# Nanobody substitutions against a Nitrosopumilus cyclin family protein

Target, a cyclin family protein from Nitrosopumilus sp. (possibly one domain of it): MDSSLLNYYGRLREGLALSDLTMNHAILIHEKVLNSKFRNGFDPFVLASSCVYIASRYRDTPRTLKQVSTIGGIPRKDIARCYRLLRKNSIEIGIVLPDSYNSDPDLKDWR

Starting nanobody: QVQLVESGGGLVQAGGSLRLSCAASGITSSILSMGWYRQAPGKERELVAGIILSLGFTYYADSVKGRFTISRDNAKNTVYLQMNSLKPEDTAVYYCAAMGRDERLERYWGQGTQVTVSS

Predicted structure:
């Protein structure tokens, strides 16, 4: 990862008050994507935002797409699309995604 | 399957400096990050600083920013914590920790080293 992407992760960490555990988990996901055949399939900042989103929810300290989008400046729809692509390819990439029981108003909000 | 060996703790006067070292051994290819935590008497263990080894990405607790610097030996799984401008509130047992490269992010802990800052 280059220095601009590392600074972006720093911005997300501070703005979302991410724990070290959540931050490390997001980076682990990002590295797994970069070590897969999907390494060129995502905008790096969209991918970073989705990694943070996934990690926060997996660690049971969920952030919503709106929260991540507001701090990072990436549109919610782009983060959501990246999340869905990571979910679709999760086995091949080697990532474990959170169960649907974690609620996010941006994904399940209408009922 | 990772062992962590800490060194560099001790007694120092306020305003002084100490440098902590932590060497990882065992299955070190499984380590994502290393860092330092501290625990003062009667308080919870808290993050001090961390570094993601593959990237050199560092992060700090607000209470130590600008005074403490985490670094690594580029050739080894060894990290250092340079502690400058030490204050009595920095008095604690300092623990080295490593996080593994799977989604469980299991933490491995060293035995701790005492840092005591006198006024």
């Amino acid at each position: 990862m280059d220095s601009s992407l590392l600074n972006y992760y720093g911005r997300l960490r501070e703005g979302l008050a991410l724990s070290d555990l959540t931050m490390n988990h997001a980076i682990l996901i990002h590295e797994k994507v970069l070590n897969s055949k999907f390494r060129n399939g995502f905008d790096p900042f969209v991918l970073a935002s989705s990694c943070v989103y996934i990690a926060s929810r997996y660690r049971d300290t969920p952030r919503t797409l709106k929260q991540v989008s507001t701090i990072g400046g990436i549109p919610r729809k782009d983060i959501a699309r990246c999340y869905r692509l990571l979910r679709k390819n999760s086995i091949e990439i080697g990532i474990v995604l959170p169960d649907s029981y974690n609620s996010d108003p941006d994904l399940k909000d209408w009922r | 399957q990772v062992q962590l060996v800490e060194s560099g703790g001790g007694l120092v006067q306020a305003g002084g400096s100490l440098r902590l070292s932590c060497a990882a051994s065992g299955i070190t290819s499984s380590i994502l990050s290393m860092g330092w935590y501290r625990q003062a008497p009667g308080k919870e263990r808290e993050l001090v600083a961390g570094i993601i080894l593959s990237l050199g990405f560092t992060y700090y607790a607000d209470s130590v920013k600008g005074r403490f610097t985490i670094s690594r030996d580029n050739a080894k799984n060894t990290v250092y914590l340079q502690m400058n401008s030490l204050k009595p509130e920095d008095t604690a047992v300092y623990y080295c920790a490593a996080m593994g490269r799977d989604e469980r992010l299991e933490r491995y802990w060293g035995q701790g080293t005492q840092v005591t800052v006198s006024s």

The site is mostly helical. It combines greasy patches around the target's Leu6, Leu21 and Ile27 with polar residues such as Arg13, Asp20, Asn24 and Glu31. All structures and binding effects here come from computation, with nothing measured.

Numbering is sequential along each chain, without an antibody scheme. Substitutions are always in the binder, and each round is compared with the current lead, initially the starting nanobody.

## Round 1: L32Q/F57L/R107P

Leu32 in CDR1 touches the target's Asn24, Phe57 in CDR2 rests on its Leu6, Tyr9 and Met23, and Arg107 in CDR3 pairs with its Asp20. What happens when all three change?

Prediction: The combination is expected to hurt. The nanobody docks differently, with Gln32 at the target's Val46 and Asp78, Leu57 at Phe45 and Pro107 at Asn40. The cause cannot be assigned to one substitution.

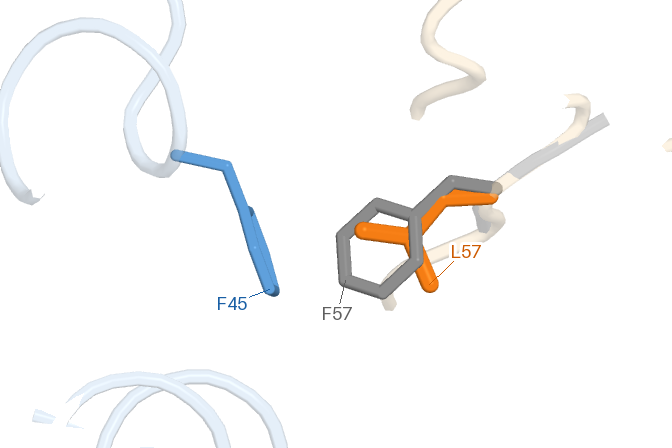
F57L near the target's Phe45, with the old binder overlaid on the new pose (old side chain gray, new orange, target blue). The close-ups each come from a single predicted structure, whose polar contacts are dashed; the text goes by what most predictions agree on, which may be fewer bonds.

## Round 2: M99A

Met99 in CDR3 lies against the target's Asp20, Leu21 and Asn24. Will alanine do?

Prediction: The predicted effect is negative. Ala99 makes no lasting contact, probably leaving a gap. Elsewhere, Leu55 gains the target's Leu6, while Tyr60 loses a backbone hydrogen bond to the target's Arg13.

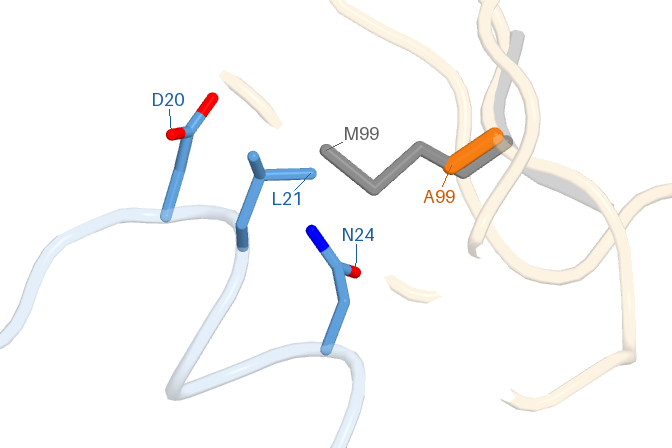
M99A with the target's Asp20, Leu21 and Asn24.

## Round 3: F57L/M99K

Phe57 covers the target's Leu6 patch, and Met99 meets its Leu21. How do leucine and lysine fare there?

Prediction: The pair is predicted to be very harmful, and no reliable binding geometry emerges. Losing a ring and putting charge beside a leucine could both contribute.

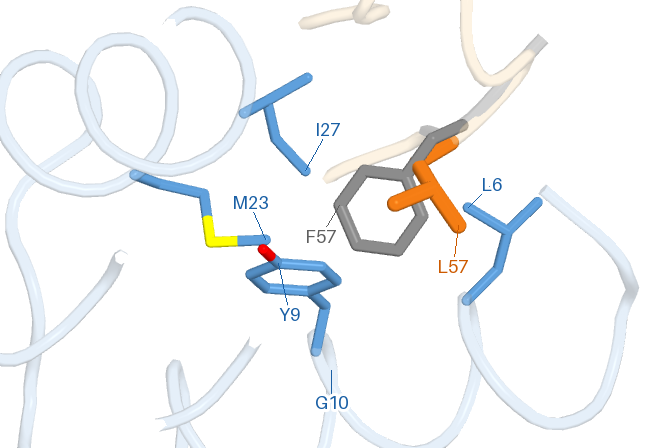
F57L overlaid on the earlier pose, near the target's Leu6, Tyr9 and Met23.

## Round 4: G56A

Gly56 in CDR2 has no stable contact with the target. Does adding a methyl group matter?

Prediction: It is expected to help, and G56A joins the current lead. Ala56 makes no stable contact either, so contacts do not explain the gain. Alanine may stiffen the loop.

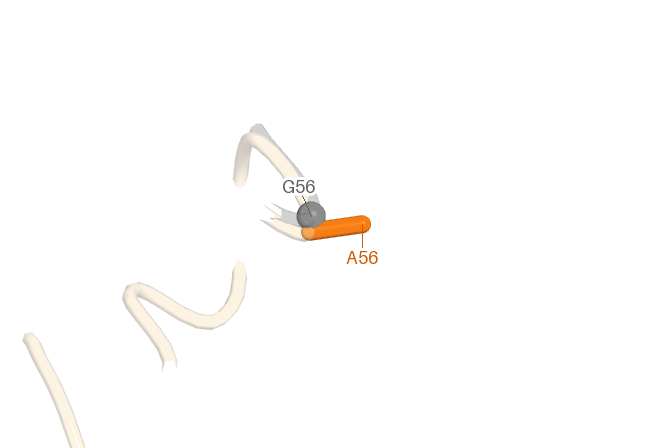
G56A, with no target residue close enough to draw.

## Round 5: R107K

Arg107 forms a salt bridge with the target's Asp20. Can lysine stand in?

Prediction: The swap is predicted to be harmless but brings no gain, so it is not kept. Lys107 retains the positive charge and the bridge.

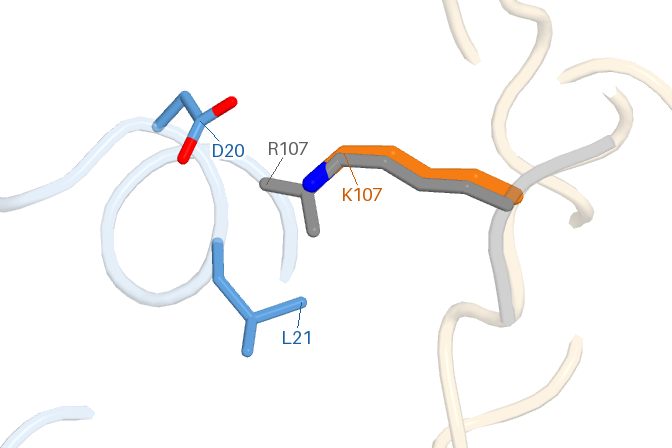
R107K with the target's Asp20 and Leu21.

## Round 6: F57A/L105I

Phe57 now also touches the target's Gly10, while Leu105 in CDR3 nestles against its Leu21, Asn24, His25 and Arg59. What follows from trimming one and reshaping the other?

Prediction: The predicted effect is strongly negative, and the docking becomes uncertain. Alanine removes the whole ring, but either substitution could be responsible.

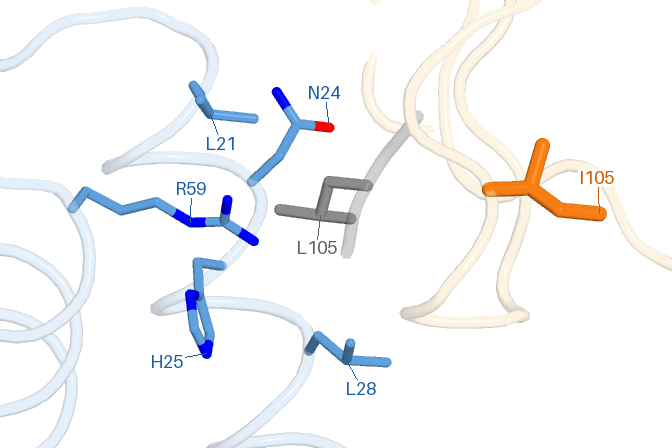
L105I overlaid on the earlier pose, near the target's Leu21, Asn24 and His25.

## Round 7: R104K/L105V

Arg104 hydrogen-bonds through the backbone to the target's Arg59, which Leu105 also touches. Are two conservative swaps tolerated?

Prediction: They are expected to hurt badly, leaving no dependable pose. Lysine keeps the backbone atoms, so the shorter valine is the likelier cause, though this round cannot separate them.

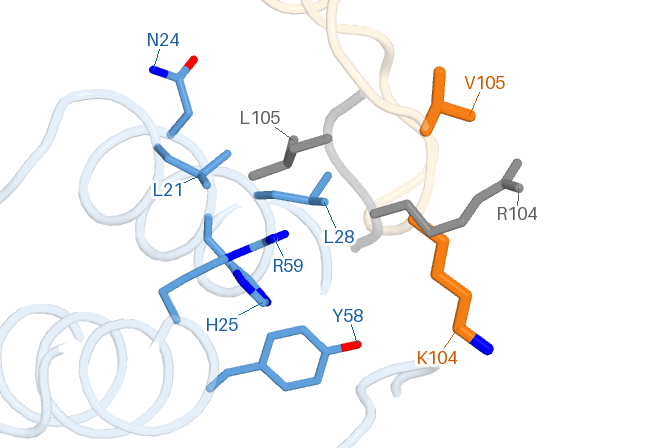
R104K/L105V overlaid on the earlier pose, near the target's Leu21, His25 and Arg59.

## Round 8: L32Y/F57K

Leu32 touches the target's Asn24, and Phe57 sits on its Leu6 and Tyr9. What do a tyrosine and a lysine bring?

Prediction: Together they are predicted to be very harmful, with no trustworthy placement. Lysine seems ill suited to a greasy patch, and tyrosine's share is unknown.

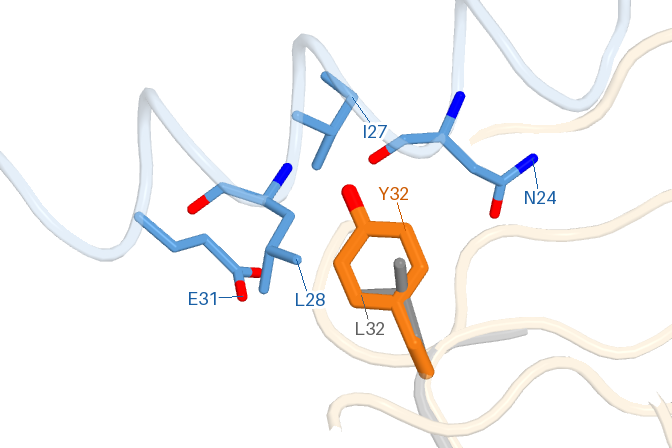
L32Y overlaid on the earlier pose, near the target's Asn24, Ile27 and Leu28.

## Round 9: F57L

Phe57 spans the target's Leu6, Tyr9, Gly10 and Met23. What does leucine do as the only change?

Prediction: The predicted effect is strongly negative, and the pose is no longer well defined. Being hydrophobic is apparently not enough here. The broad, flat ring probably covers surface that leucine cannot.

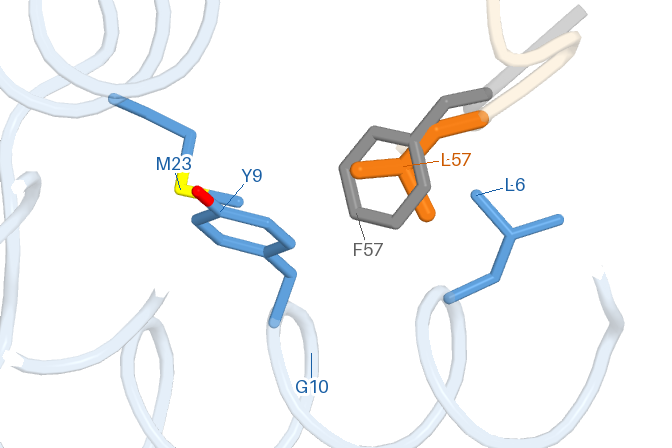
F57L with the target's Leu6, Tyr9, Gly10 and Met23.

## Round 10: F57I/R107K

With Phe57 on that same patch and Arg107 paired with the target's Asp20, how do isoleucine and lysine compare?

Prediction: This pair is expected to hurt greatly, and no convincing complex forms. R107K alone was neutral, which points to the missing ring.

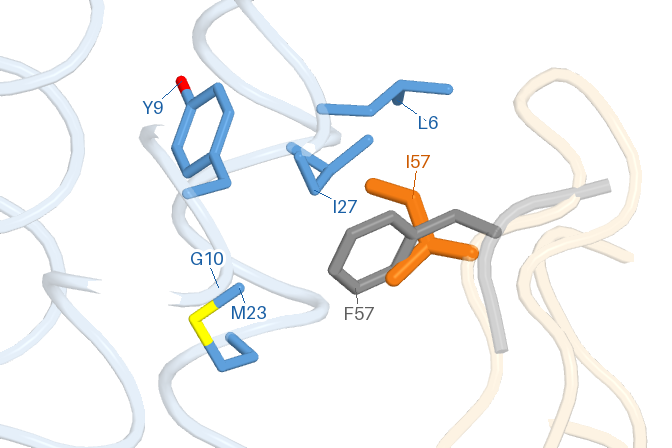
F57I with the target's Leu6, Tyr9 and Met23.

## Round 11: S33N/R101G

Ser33 in CDR1 hydrogen-bonds to the target's Asn24, and Arg101 in CDR3 forms a salt bridge with its Glu31. What if both are replaced?

Prediction: The change is predicted to be very harmful, with docking left unresolved. Glycine cannot form the bridge and asparagine may crowd serine's spot, but the effects are not separated.

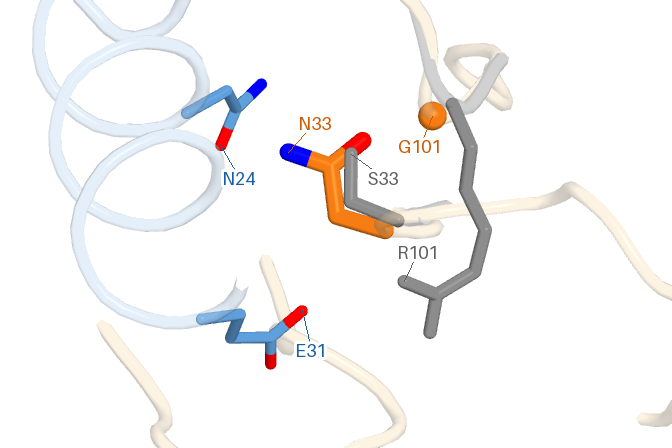
S33N/R101G with the target's Asn24 and Glu31.

## Round 12: L105I

Leu105 fits against the target's Leu21, Asn24, His25 and Arg59. Is its isomer equivalent?

Prediction: Isoleucine is expected to hurt severely, yielding no reliable pose. Size is unchanged, so shape probably matters: like valine, isoleucine branches next to the backbone.

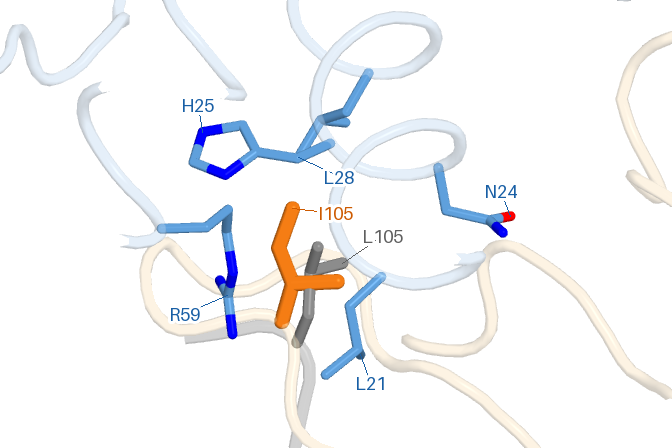
L105I with the target's Leu21, Asn24, His25 and Arg59.

## Round 13: I52L/F57L/M99L

Ile52 in CDR2 touches the target's Ile27, Phe57 its Leu6 patch, and Met99 its Leu21 and Asn24. Can leucine serve at all three?

Prediction: The predicted effect is strongly negative, and the placement is uncertain. F57L does this alone, so little is learned about the other two.

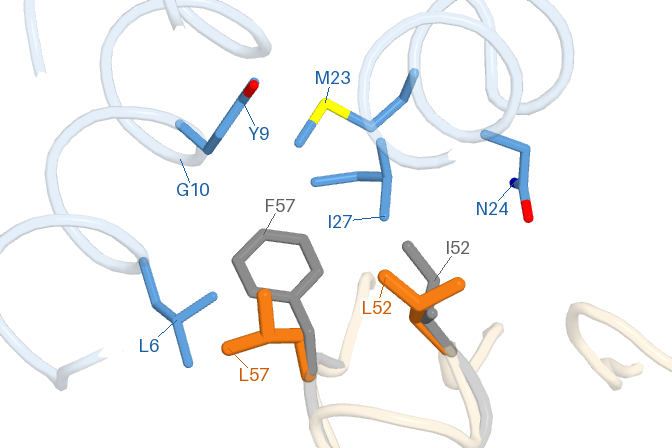
I52L/F57L overlaid on the earlier pose, near the target's Leu6, Tyr9 and Ile27.

## Round 14: R101V

Arg101 pairs with the target's Glu31. What does a small hydrophobic residue do here?

Prediction: Valine is predicted to be very harmful, and no clear pose survives. It has neither arginine's reach nor its charge, suggesting that this salt bridge anchors the complex.

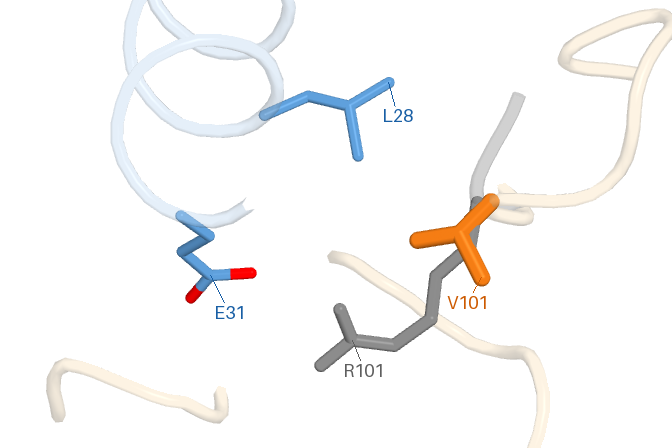
R101V overlaid on the earlier pose, near the target's Leu28 and Glu31.

## Round 15: E103W/L105Y

Glu103 in CDR3 touches the target's His25 and Tyr58, pairs with its Lys32 and makes a backbone hydrogen bond to its Arg59. Leu105 also meets His25. How do two aromatics fare?

Prediction: They are expected to hurt badly, giving no credible docking. The rings may be too bulky, though neither is tested alone.

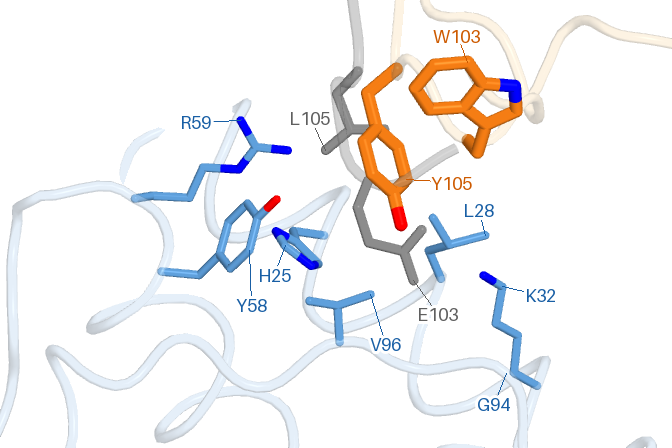
E103W/L105Y overlaid on the earlier pose, near the target's His25, Tyr58 and Arg59.

## Round 16: L55F/E103I/R107Q

Leu55 in CDR2 touches the target's Met1, Leu6 and Ile27. Glu103 and Arg107 form salt bridges with its Lys32 and Asp20, respectively. What comes of adding a ring and removing both charges?

Prediction: The predicted effect is positive, and all three enter the current lead. Phe55 contacts the target's Met1, Ile27, Glu31 and Leu34. Ile103 keeps the His25 and Tyr58 contacts and the backbone bond to Arg59, while Gln107 has no lasting partner. Ile52 gains the target's Asn24, and Phe57 its Ile27. Broader packing may outweigh the two lost bridges, but no single substitution can be credited.

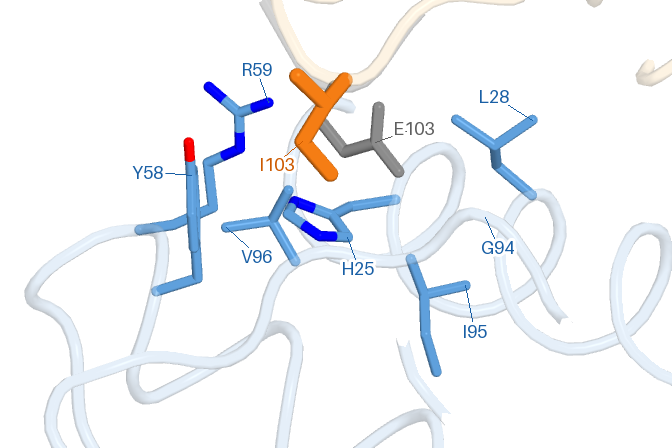
E103I with the target's His25, Tyr58 and Arg59.

## Round 17: L53I/D102N

Leu53 in CDR2 has no stable target contact, and Asp102 in CDR3 only grazes the target's Leu28. Do these peripheral positions matter?

Prediction: The pair is predicted to be helpful, and both are carried forward. Their own contacts stay the same, but Phe55 now reaches the target's Tyr9. A subtle loop adjustment is possible, though the contacts offer no direct explanation.

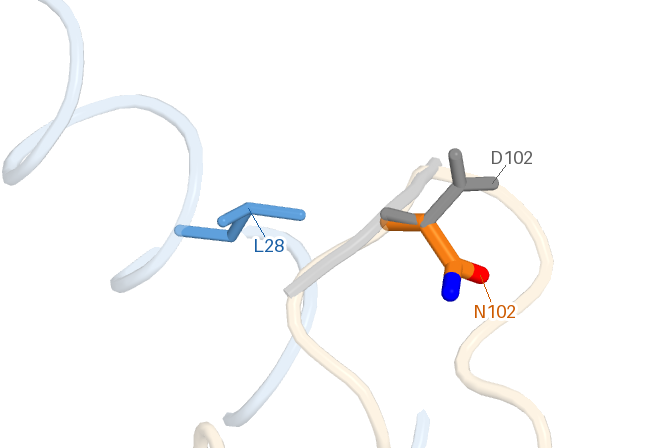
D102N with the target's Leu28.

## Round 18: F55L

Phe55 now lies against the target's Met1, Leu6, Tyr9, Ile27, His30 and Leu34. What if leucine returns?

Prediction: The reversal is expected to hurt greatly, and the pose becomes unreliable. The ring probably fills this hollow better. Earlier designs docked with Leu55, so the dependence seems tied to the substitutions made since.

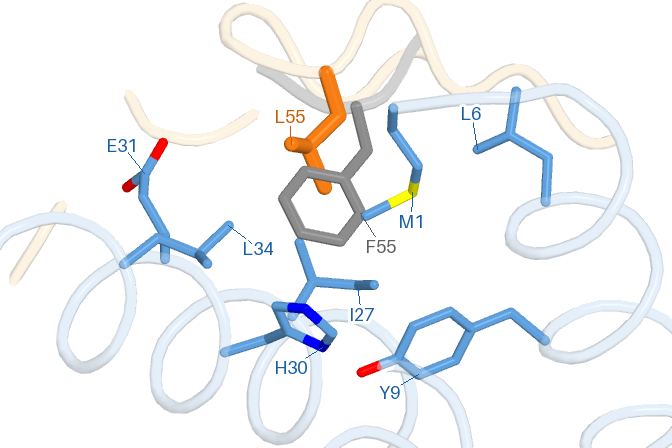
F55L with the target's Met1, Leu6, Tyr9, Ile27 and Leu34.

## Round 19: S33I/F57R

Ser33 hydrogen-bonds to the target's Asn24, and Phe57 touches its Leu6, Tyr9, Gly10, Arg13, Met23 and Ile27. What do isoleucine and arginine do?

Prediction: The predicted effect is strongly negative, with no settled pose. Isoleucine lacks the hydroxyl, and arginine brings charge to a largely greasy patch beside Arg13. Either could be the cause.

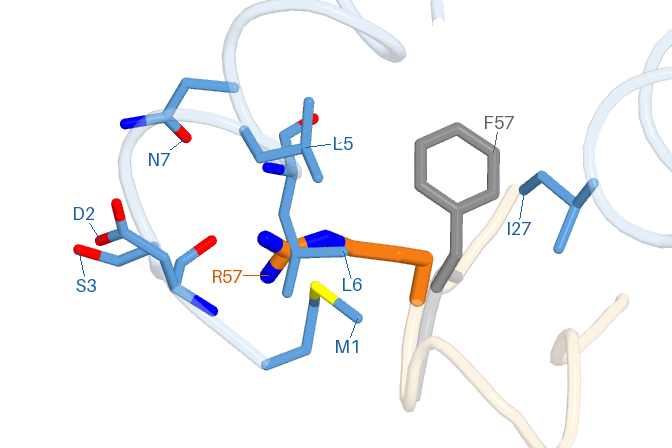
S33I/F57R's position 57 overlaid on the earlier pose, near the target's Leu5, Leu6 and Ile27.

## What this target wants from a binder

The best design comes from round 17 and carries L53I/L55F/G56A/D102N/E103I/R107Q. It is predicted to bind far better than the start, with a confidently modelled interface.

Final nanobody: QVQLVESGGGLVQAGGSLRLSCAASGITSSILSMGWYRQAPGKERELVAGIIISFAFTYYADSVKGRFTISRDNAKNTVYLQMNSLKPEDTAVYYCAAMGRNIRLEQYWGQGTQVTVSS

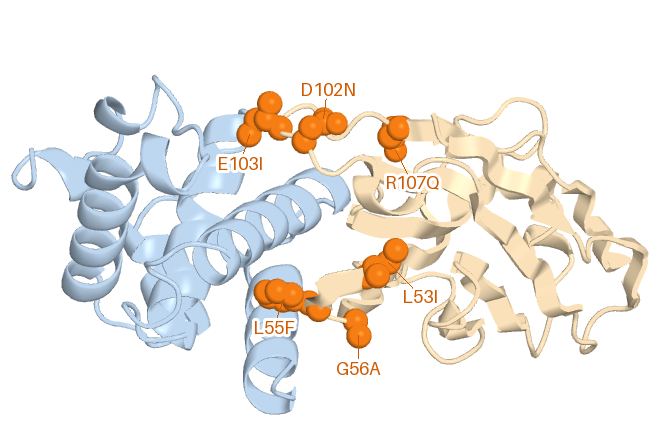
The final complex, with the target pale blue, the binder pale orange and changed side chains as orange spheres.

The predictions favor phenylalanine at binder positions 55 and 57, covering the target's Leu6, Tyr9 and Ile27, with alanine between them. In CDR3 they favor Met99 and Leu105 against the target's Leu21 and Asn24, and Arg101 paired with its Glu31.

The final model also keeps hydrogen bonds from the binder's Ser33 and Tyr59 to Asn24, Tyr37 to Asp20, and Ser54 to Glu31, though none is tested alone. The salt bridges at binder positions 103 and 107 appear dispensable, at least alongside Phe55.

The predictions argue against giving up either ring, trimming Met99 to alanine, removing Arg101, or branching position 105 next to the backbone. At these positions, even a swap that looks conservative can carry a large predicted cost.